# Editing a nanobody against an Enterobacteriaceae putative lipoprotein

The starting design is a nanobody that sets all three binding loops, or CDRs, against a putative lipoprotein from Enterobacteriaceae. Every structure and binding effect here comes from computation, not experiment.

Target: MPFLQHSVVANQLTLLKYNAGLADPQIQAKGDTLYVTGEQVKYRDSREGIIRANRIVMNDLPDGIKTIRITGKSP

Starting nanobody: QVQLVETGGGLVQAGGSLRLSCAASGNDFRFLDMGWYRQAPGKQRELVAAITKKGRTKYADSVQGRFTISRDNAKNAVYLQMNSLTPEDTAVYFCNAKRARIEGDDDPVEYWGQGTQVTVSS

Predicted structure:
């Protein structure tokens, strides 16, 4: 099971909010998939936010994660 | 895309040492989980050693204590130091790289080199 370190996640959430433009961002590991959720509120082109969010989580990705999924809204 | 090229294989006497190198192309080496696999004639390819993007390692039981995997992100390279070699280590050694799939991205997530032959004589 992949492990999410608190300090890593806190930094990633800050960057997801201010750099990738996600309102109320969340990161969850379920199985070998990392889910990043949050409403895009900064970039008109949603691809820009997705690119930034992927880079943010890839820079400190937990071992064991095989898939990254960025969604536009929280479940 | 990632291309992997192994070097350092060859013929060595039992008890000797070899160091394998794997050079990786591309800009995203630091995101890759790297590994060495080997395949002897008539046998299935087996994991020898792995090193994650965060530097955590694991080894096959048969090589634990004798082999060391390492990586150098500045040089886009992974290495396998092989000590105390025996004829049972004779195989083609393959470099392997894995990355996380970004959902919606169809690029490959696993890459293999062509292999380098290691032959250990008694």
């Amino acid at each position: 099971m992949p492990f999410l370190q608190h300090s890593v996640v806190a930094n990633q959430l800050t960057l997801l909010k201010y750099n990738a433009g996600l309102a109320d961002p969340q990161i969850q590991a379920k199985g070998d998939t990392l889910y990043v959720t949050g409403e895009q509120v900064k970039y008109r082109d949603s691809r820009e936010g997705i690119i930034r969010a992927n880079r943010i989580v890839m820079n400190d990705l937990p071992d064991g994660i095989k898939t990254i999924r960025i969604t536009g809204k929280s479940p | 895309q990632v291309q992997l090229v192994e070097t350092g294989g060859g013929l060595v006497q039992a008890g000797g040492s070899l160091r394998l190198s794997c050079a990786a192309s591309g800009n995203d080496f630091r995101f890759l989980d790297m590994g060495w696999y080997r395949q002897a004639p008539g046998k299935q390819r087996e994991l020898v050693a792995a090193i994650t993007k965060k530097g955590r390692t694991k080894y096959a039981d048969s090589v634990q204590g004798r082999f060391t995997i390492s990586r150098d992100n500045a040089k886009n390279a992974v290495y396998l130091q092989m000590n105390s070699l025996t004829p049972e280590d004779t195989a083609v050694y393959f470099c392997n790289a894995k990355r996380a799939r970004i959902e919606g991205d169809d690029d490959p997530v696993e890459y293999w080199g062509q292999g380098t032959q290691v032959t250990v004589s008694s």

Numbering is sequential along each chain, with no antibody scheme. CDR1 lies against the target helix carrying M58 and N59, CDR2 gathers around the target's loop residue D63, and CDR3 pairs its backbone with target K66 and I68. Edits are always to the nanobody and are made on the parent, the best design so far.

## F31P + K54R + I102P

F31 rests on target M58 and N59, K54 meets target D60 and D63, and I102 touches target N54 and M58. What do two prolines and an arginine do?

Result: Computed binding goes down sharply, and no reliable placement emerges. The prolines may distort the loops, though no edit can be singled out.

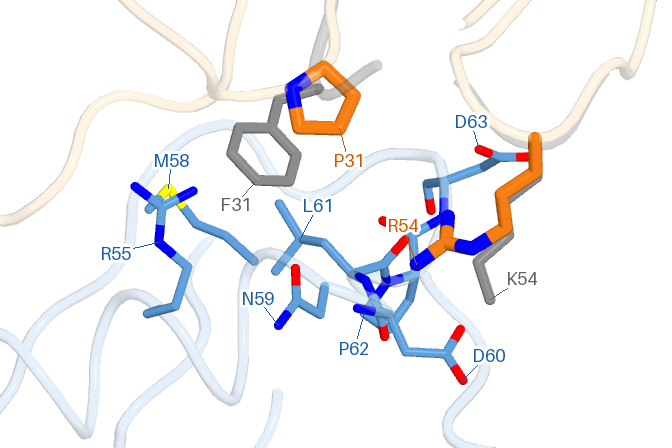
K54R and F31P overlaid on the parent's pose near target M58, N59 and D63, with old side chains gray, new ones orange and target residues blue. Dashes in these pictures mark polar contacts in a single prediction; a bond that most other predictions lack is treated as absent in the text.

## R30N

R30 hydrogen-bonds to target N59. What happens with the shorter asparagine?

Result: Computed binding holds about level, and the parent stays. N30 only grazes N59, suggesting that the bond contributes little.

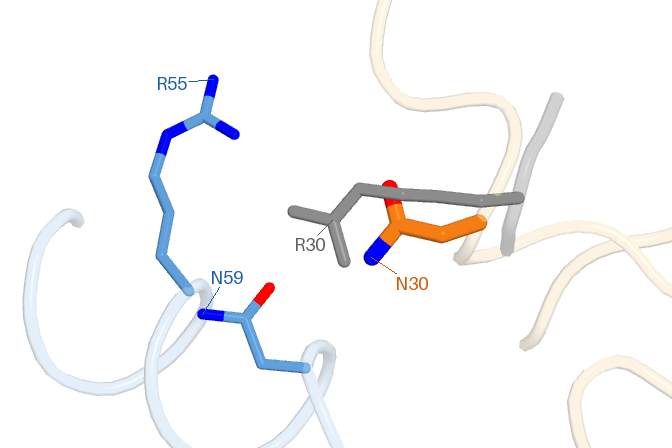
R30N beside target R55 and N59.

## R56K

R56 forms a salt bridge with target D63. How does lysine, also positive, compare?

Result: There is little change in computed binding, so the edit is dropped. K56 hardly reaches D63, and the bridge appears dispensable.

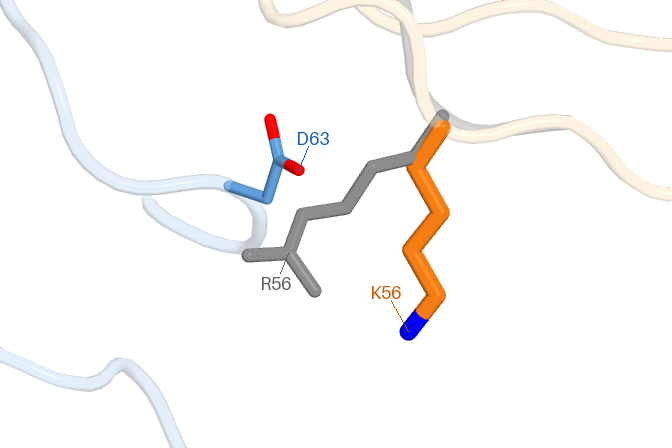
R56K beside target D63.

## R99W + A100Y + R101Y

R99 has no lasting contact, A100 sits against target K66 and I68, and R101 pairs with their backbone. How do three aromatics fare?

Result: Computed binding goes far down, leaving the docking uncertain. The rings may crowd the backbone pairing.

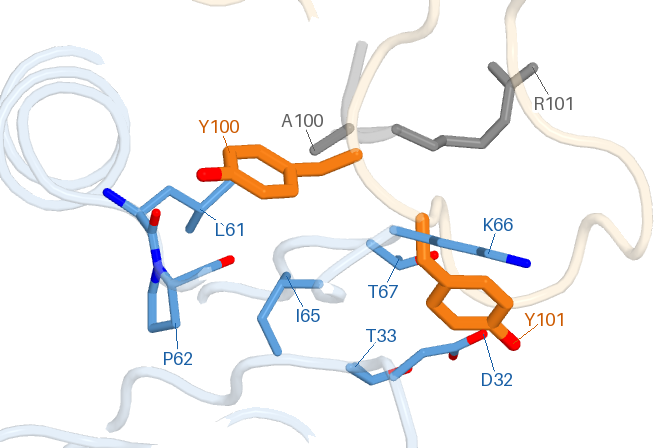
R101Y and A100Y overlaid on the parent's pose near target I65, K66 and T67.

## R56P + A100R + R101K

R56 bridges to target D63, while A100 and R101 lie along target K66 and I68. What follows from proline, arginine and lysine here?

Result: Down goes computed binding, by a wide margin, with no dependable complex. A strained CDR2 or a long side chain at 100 could be responsible.

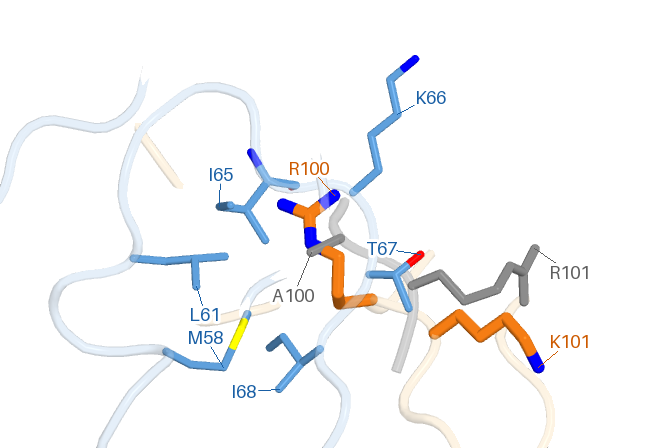
A100R and R101K near target K66, T67 and I68.

## D28S + R56V + R99N

D28 and R56 form salt bridges with target R55 and D63, respectively, while R99 has no regular partner. What if all three become neutral?

Result: Computed binding goes down, and the starting design remains the parent. Without a trustworthy placement, contacts cannot explain the loss.

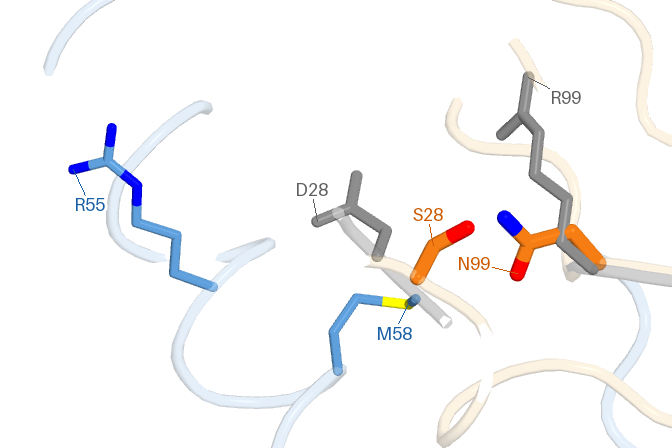
R99N and D28S with target R55 and M58.

## K54Q

K54 pairs its charge with target D60 and leans on D63. What does a neutral glutamine do?

Result: Computed binding is about the same, and lysine stays. Q54 hydrogen-bonds to the backbone of target L61, perhaps offsetting the lost salt bridge.

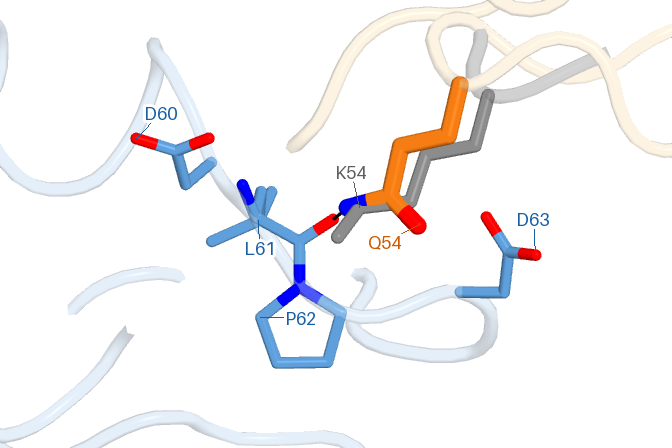
K54Q beside target D60 through D63.

## K53F

K53 lies against target L61. How does phenylalanine fare beside this leucine?

Result: This edit alone sends computed binding far down, and the docking becomes unclear. The site may need lysine's flexibility, or its positive charge near target D63.

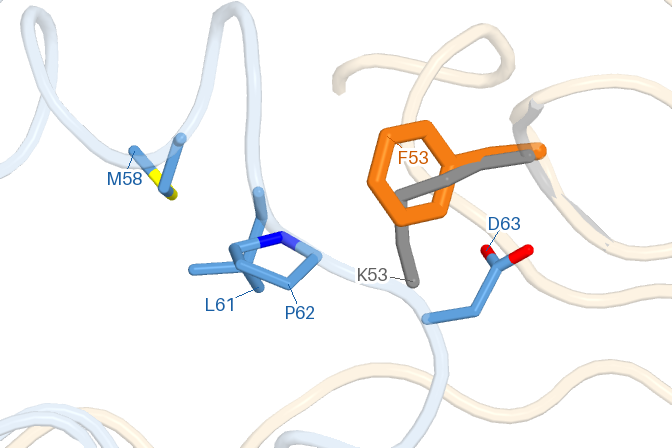
K53F overlaid on the parent's pose near target M58, L61 and D63.

## D28Y

D28 makes a salt bridge with target R55. What if tyrosine takes its place?

Result: Computed binding scarcely moves, and the edit is set aside. Y28 finds no lasting contact, so the bridge probably matters little.

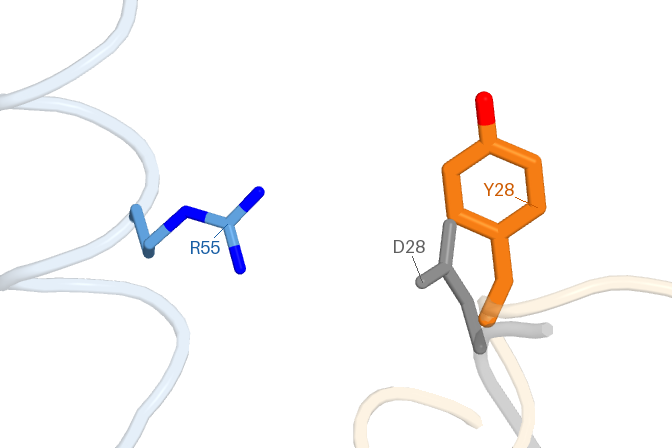
D28Y with target R55.

## A100F

A100 nestles against target K66 and I68. What does adding a ring do?

Result: Computed binding goes down steeply, with no settled placement. A ring probably cannot fit where the backbones meet, which may also help explain the losses in designs carrying Y100 or R100.

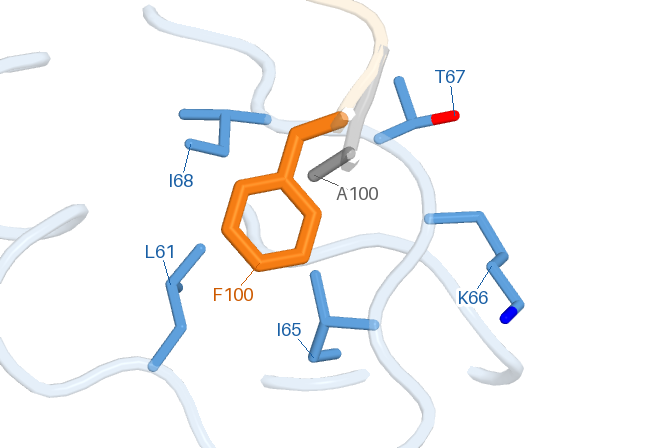
A100F near target L61, K66 and I68.

## T52D + A100W + E103S

T52 hydrogen-bonds to target D63, and A100 touches target K66 and I68. E103 pairs with the I68 backbone and bridges to target R69. What comes of changing all three?

Result: Computed binding goes down heavily, and no convincing complex forms. Repulsion from D63, bulk at 100 and loss of the R69 bridge are all plausible causes.

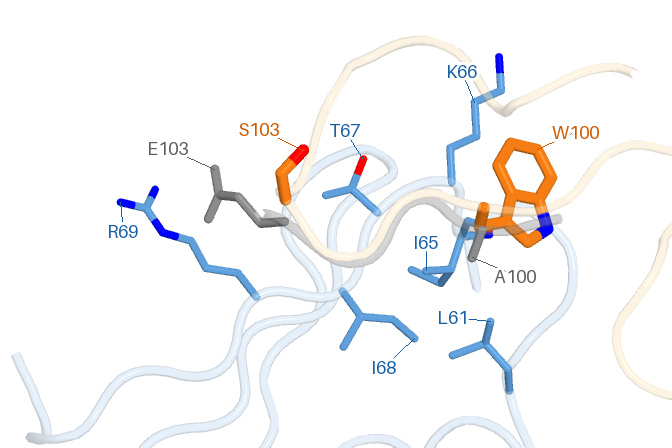
A100W and E103S overlaid on the parent's pose near target K66, I68 and R69.

## K54N

K54 still bridges to target D60 and touches D63. How does asparagine, one carbon shorter than glutamine, behave?

Result: Computed binding goes up, and this design becomes the parent. Binder N54 hydrogen-bonds to both the target's L61 backbone and D63, while staying snug against D63. The shorter amide seems to fit this loop better than glutamine, which bonds only to L61.

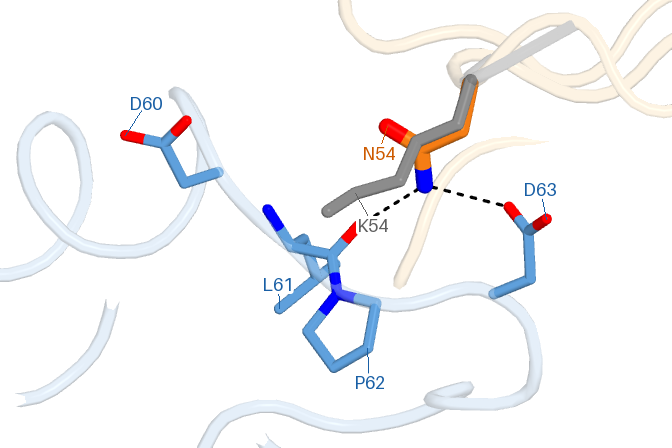
K54N beside target D60 through D63.

## R56K

In the current parent, R56 retains its salt bridge with target D63. What does lysine do in this setting?

Result: Computed binding stays about where it was, and the parent is kept. K56 merely brushes D63, which binder T52 and N54 may already hold well enough.

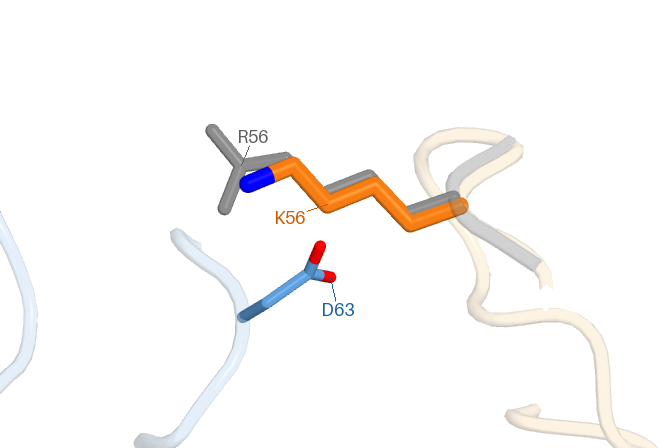
R56K and target D63.

## I102L

In this parent, I102 rests on the target's helix residue N54. What happens when leucine moves the side chain's branch one carbon outward?

Result: Computed binding goes up greatly, giving a new parent with K54N + I102L. L102 keeps target N54 and also reaches target I50, I68 and I70. Its shape likely fills the hydrophobic space between helix and strand more fully.

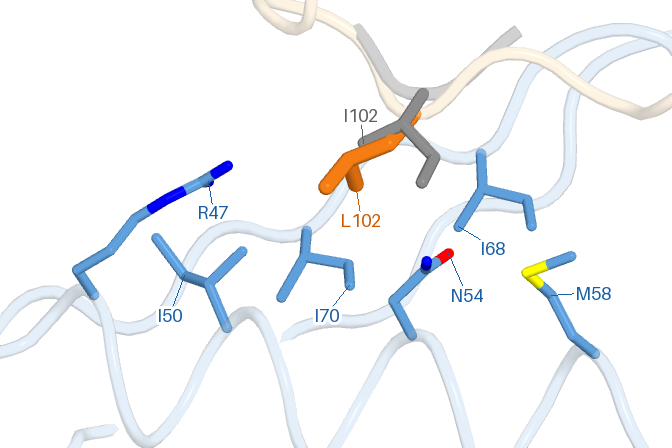
I102L among target I50, N54, I68 and I70.

## R56K

With L102 in place, R56 still pairs with target D63. How does lysine compare now?

Result: Computed binding is essentially unchanged, so arginine stays. K56 again makes only glancing contact with D63, further suggesting that this bridge is optional.

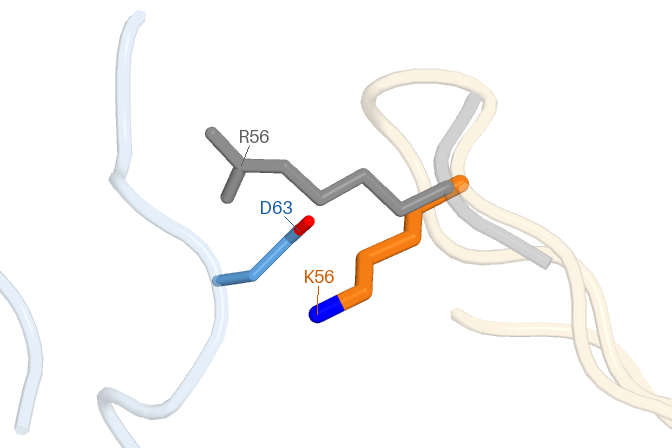
R56K next to target D63.

## D28I + R56K + L102M

D28 now has no stable contact, R56 bridges to target D63, and L102 sits among target I50, N54, I68 and I70. What do isoleucine, lysine and methionine bring?

Result: Up goes computed binding, and all three edits are kept. I28 has no steady partner, K56 skims D63, and M102 lies against target N54 and M58. Elsewhere, binder K53 gains a salt bridge with target D63, E103 gains contact with target I50 and a backbone hydrogen bond to target N54, and A100 loses touch with target I68. Flexible methionine may let the loops settle differently, but its effect is not isolated.

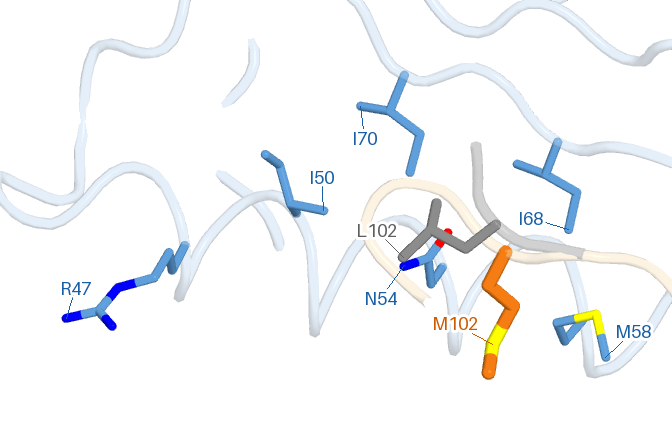
L102M among target I50, N54, M58 and I68.

## D28I + K54N + R56K + I102M

These edits together give the best design overall, with computed binding far above the start and a confidently predicted interface.

Final nanobody: QVQLVETGGGLVQAGGSLRLSCAASGNIFRFLDMGWYRQAPGKQRELVAAITKNGKTKYADSVQGRFTISRDNAKNAVYLQMNSLTPEDTAVYFCNAKRARMEGDDDPVEYWGQGTQVTVSS

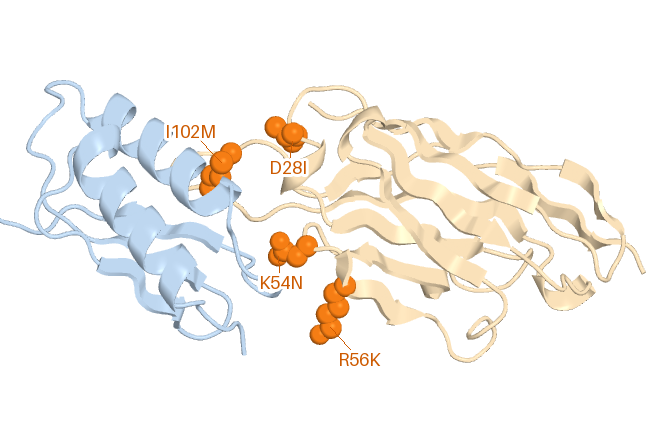
The whole final complex, with the target pale blue, the binder pale orange and side chains that differ from the start as orange spheres.

## What this target wants

The predictions favor a CDR3 that runs along the target strand, with the backbones of binder R101 and E103 bonded to target K66 and I68. They favor a small residue at 100 and a hydrophobic one at 102, facing the target helix. Leucine does far better there than isoleucine, and methionine serves in the best combination.

Around target L61 and D63, they favor polar CDR2 side chains: threonine at 52, flexible and positive lysine at 53, and asparagine's short amide at 54. In CDR1, F31 keeps its place on target M58 and N59. The polar contacts of binder positions 28, 30 and 56 each appear expendable when changed alone.

The clearest things to avoid are aromatic bulk at binder positions 53 and 100, where phenylalanine alone sharply lowers predicted binding. Prolines in the contacting loops also look risky, though they appear only alongside other edits.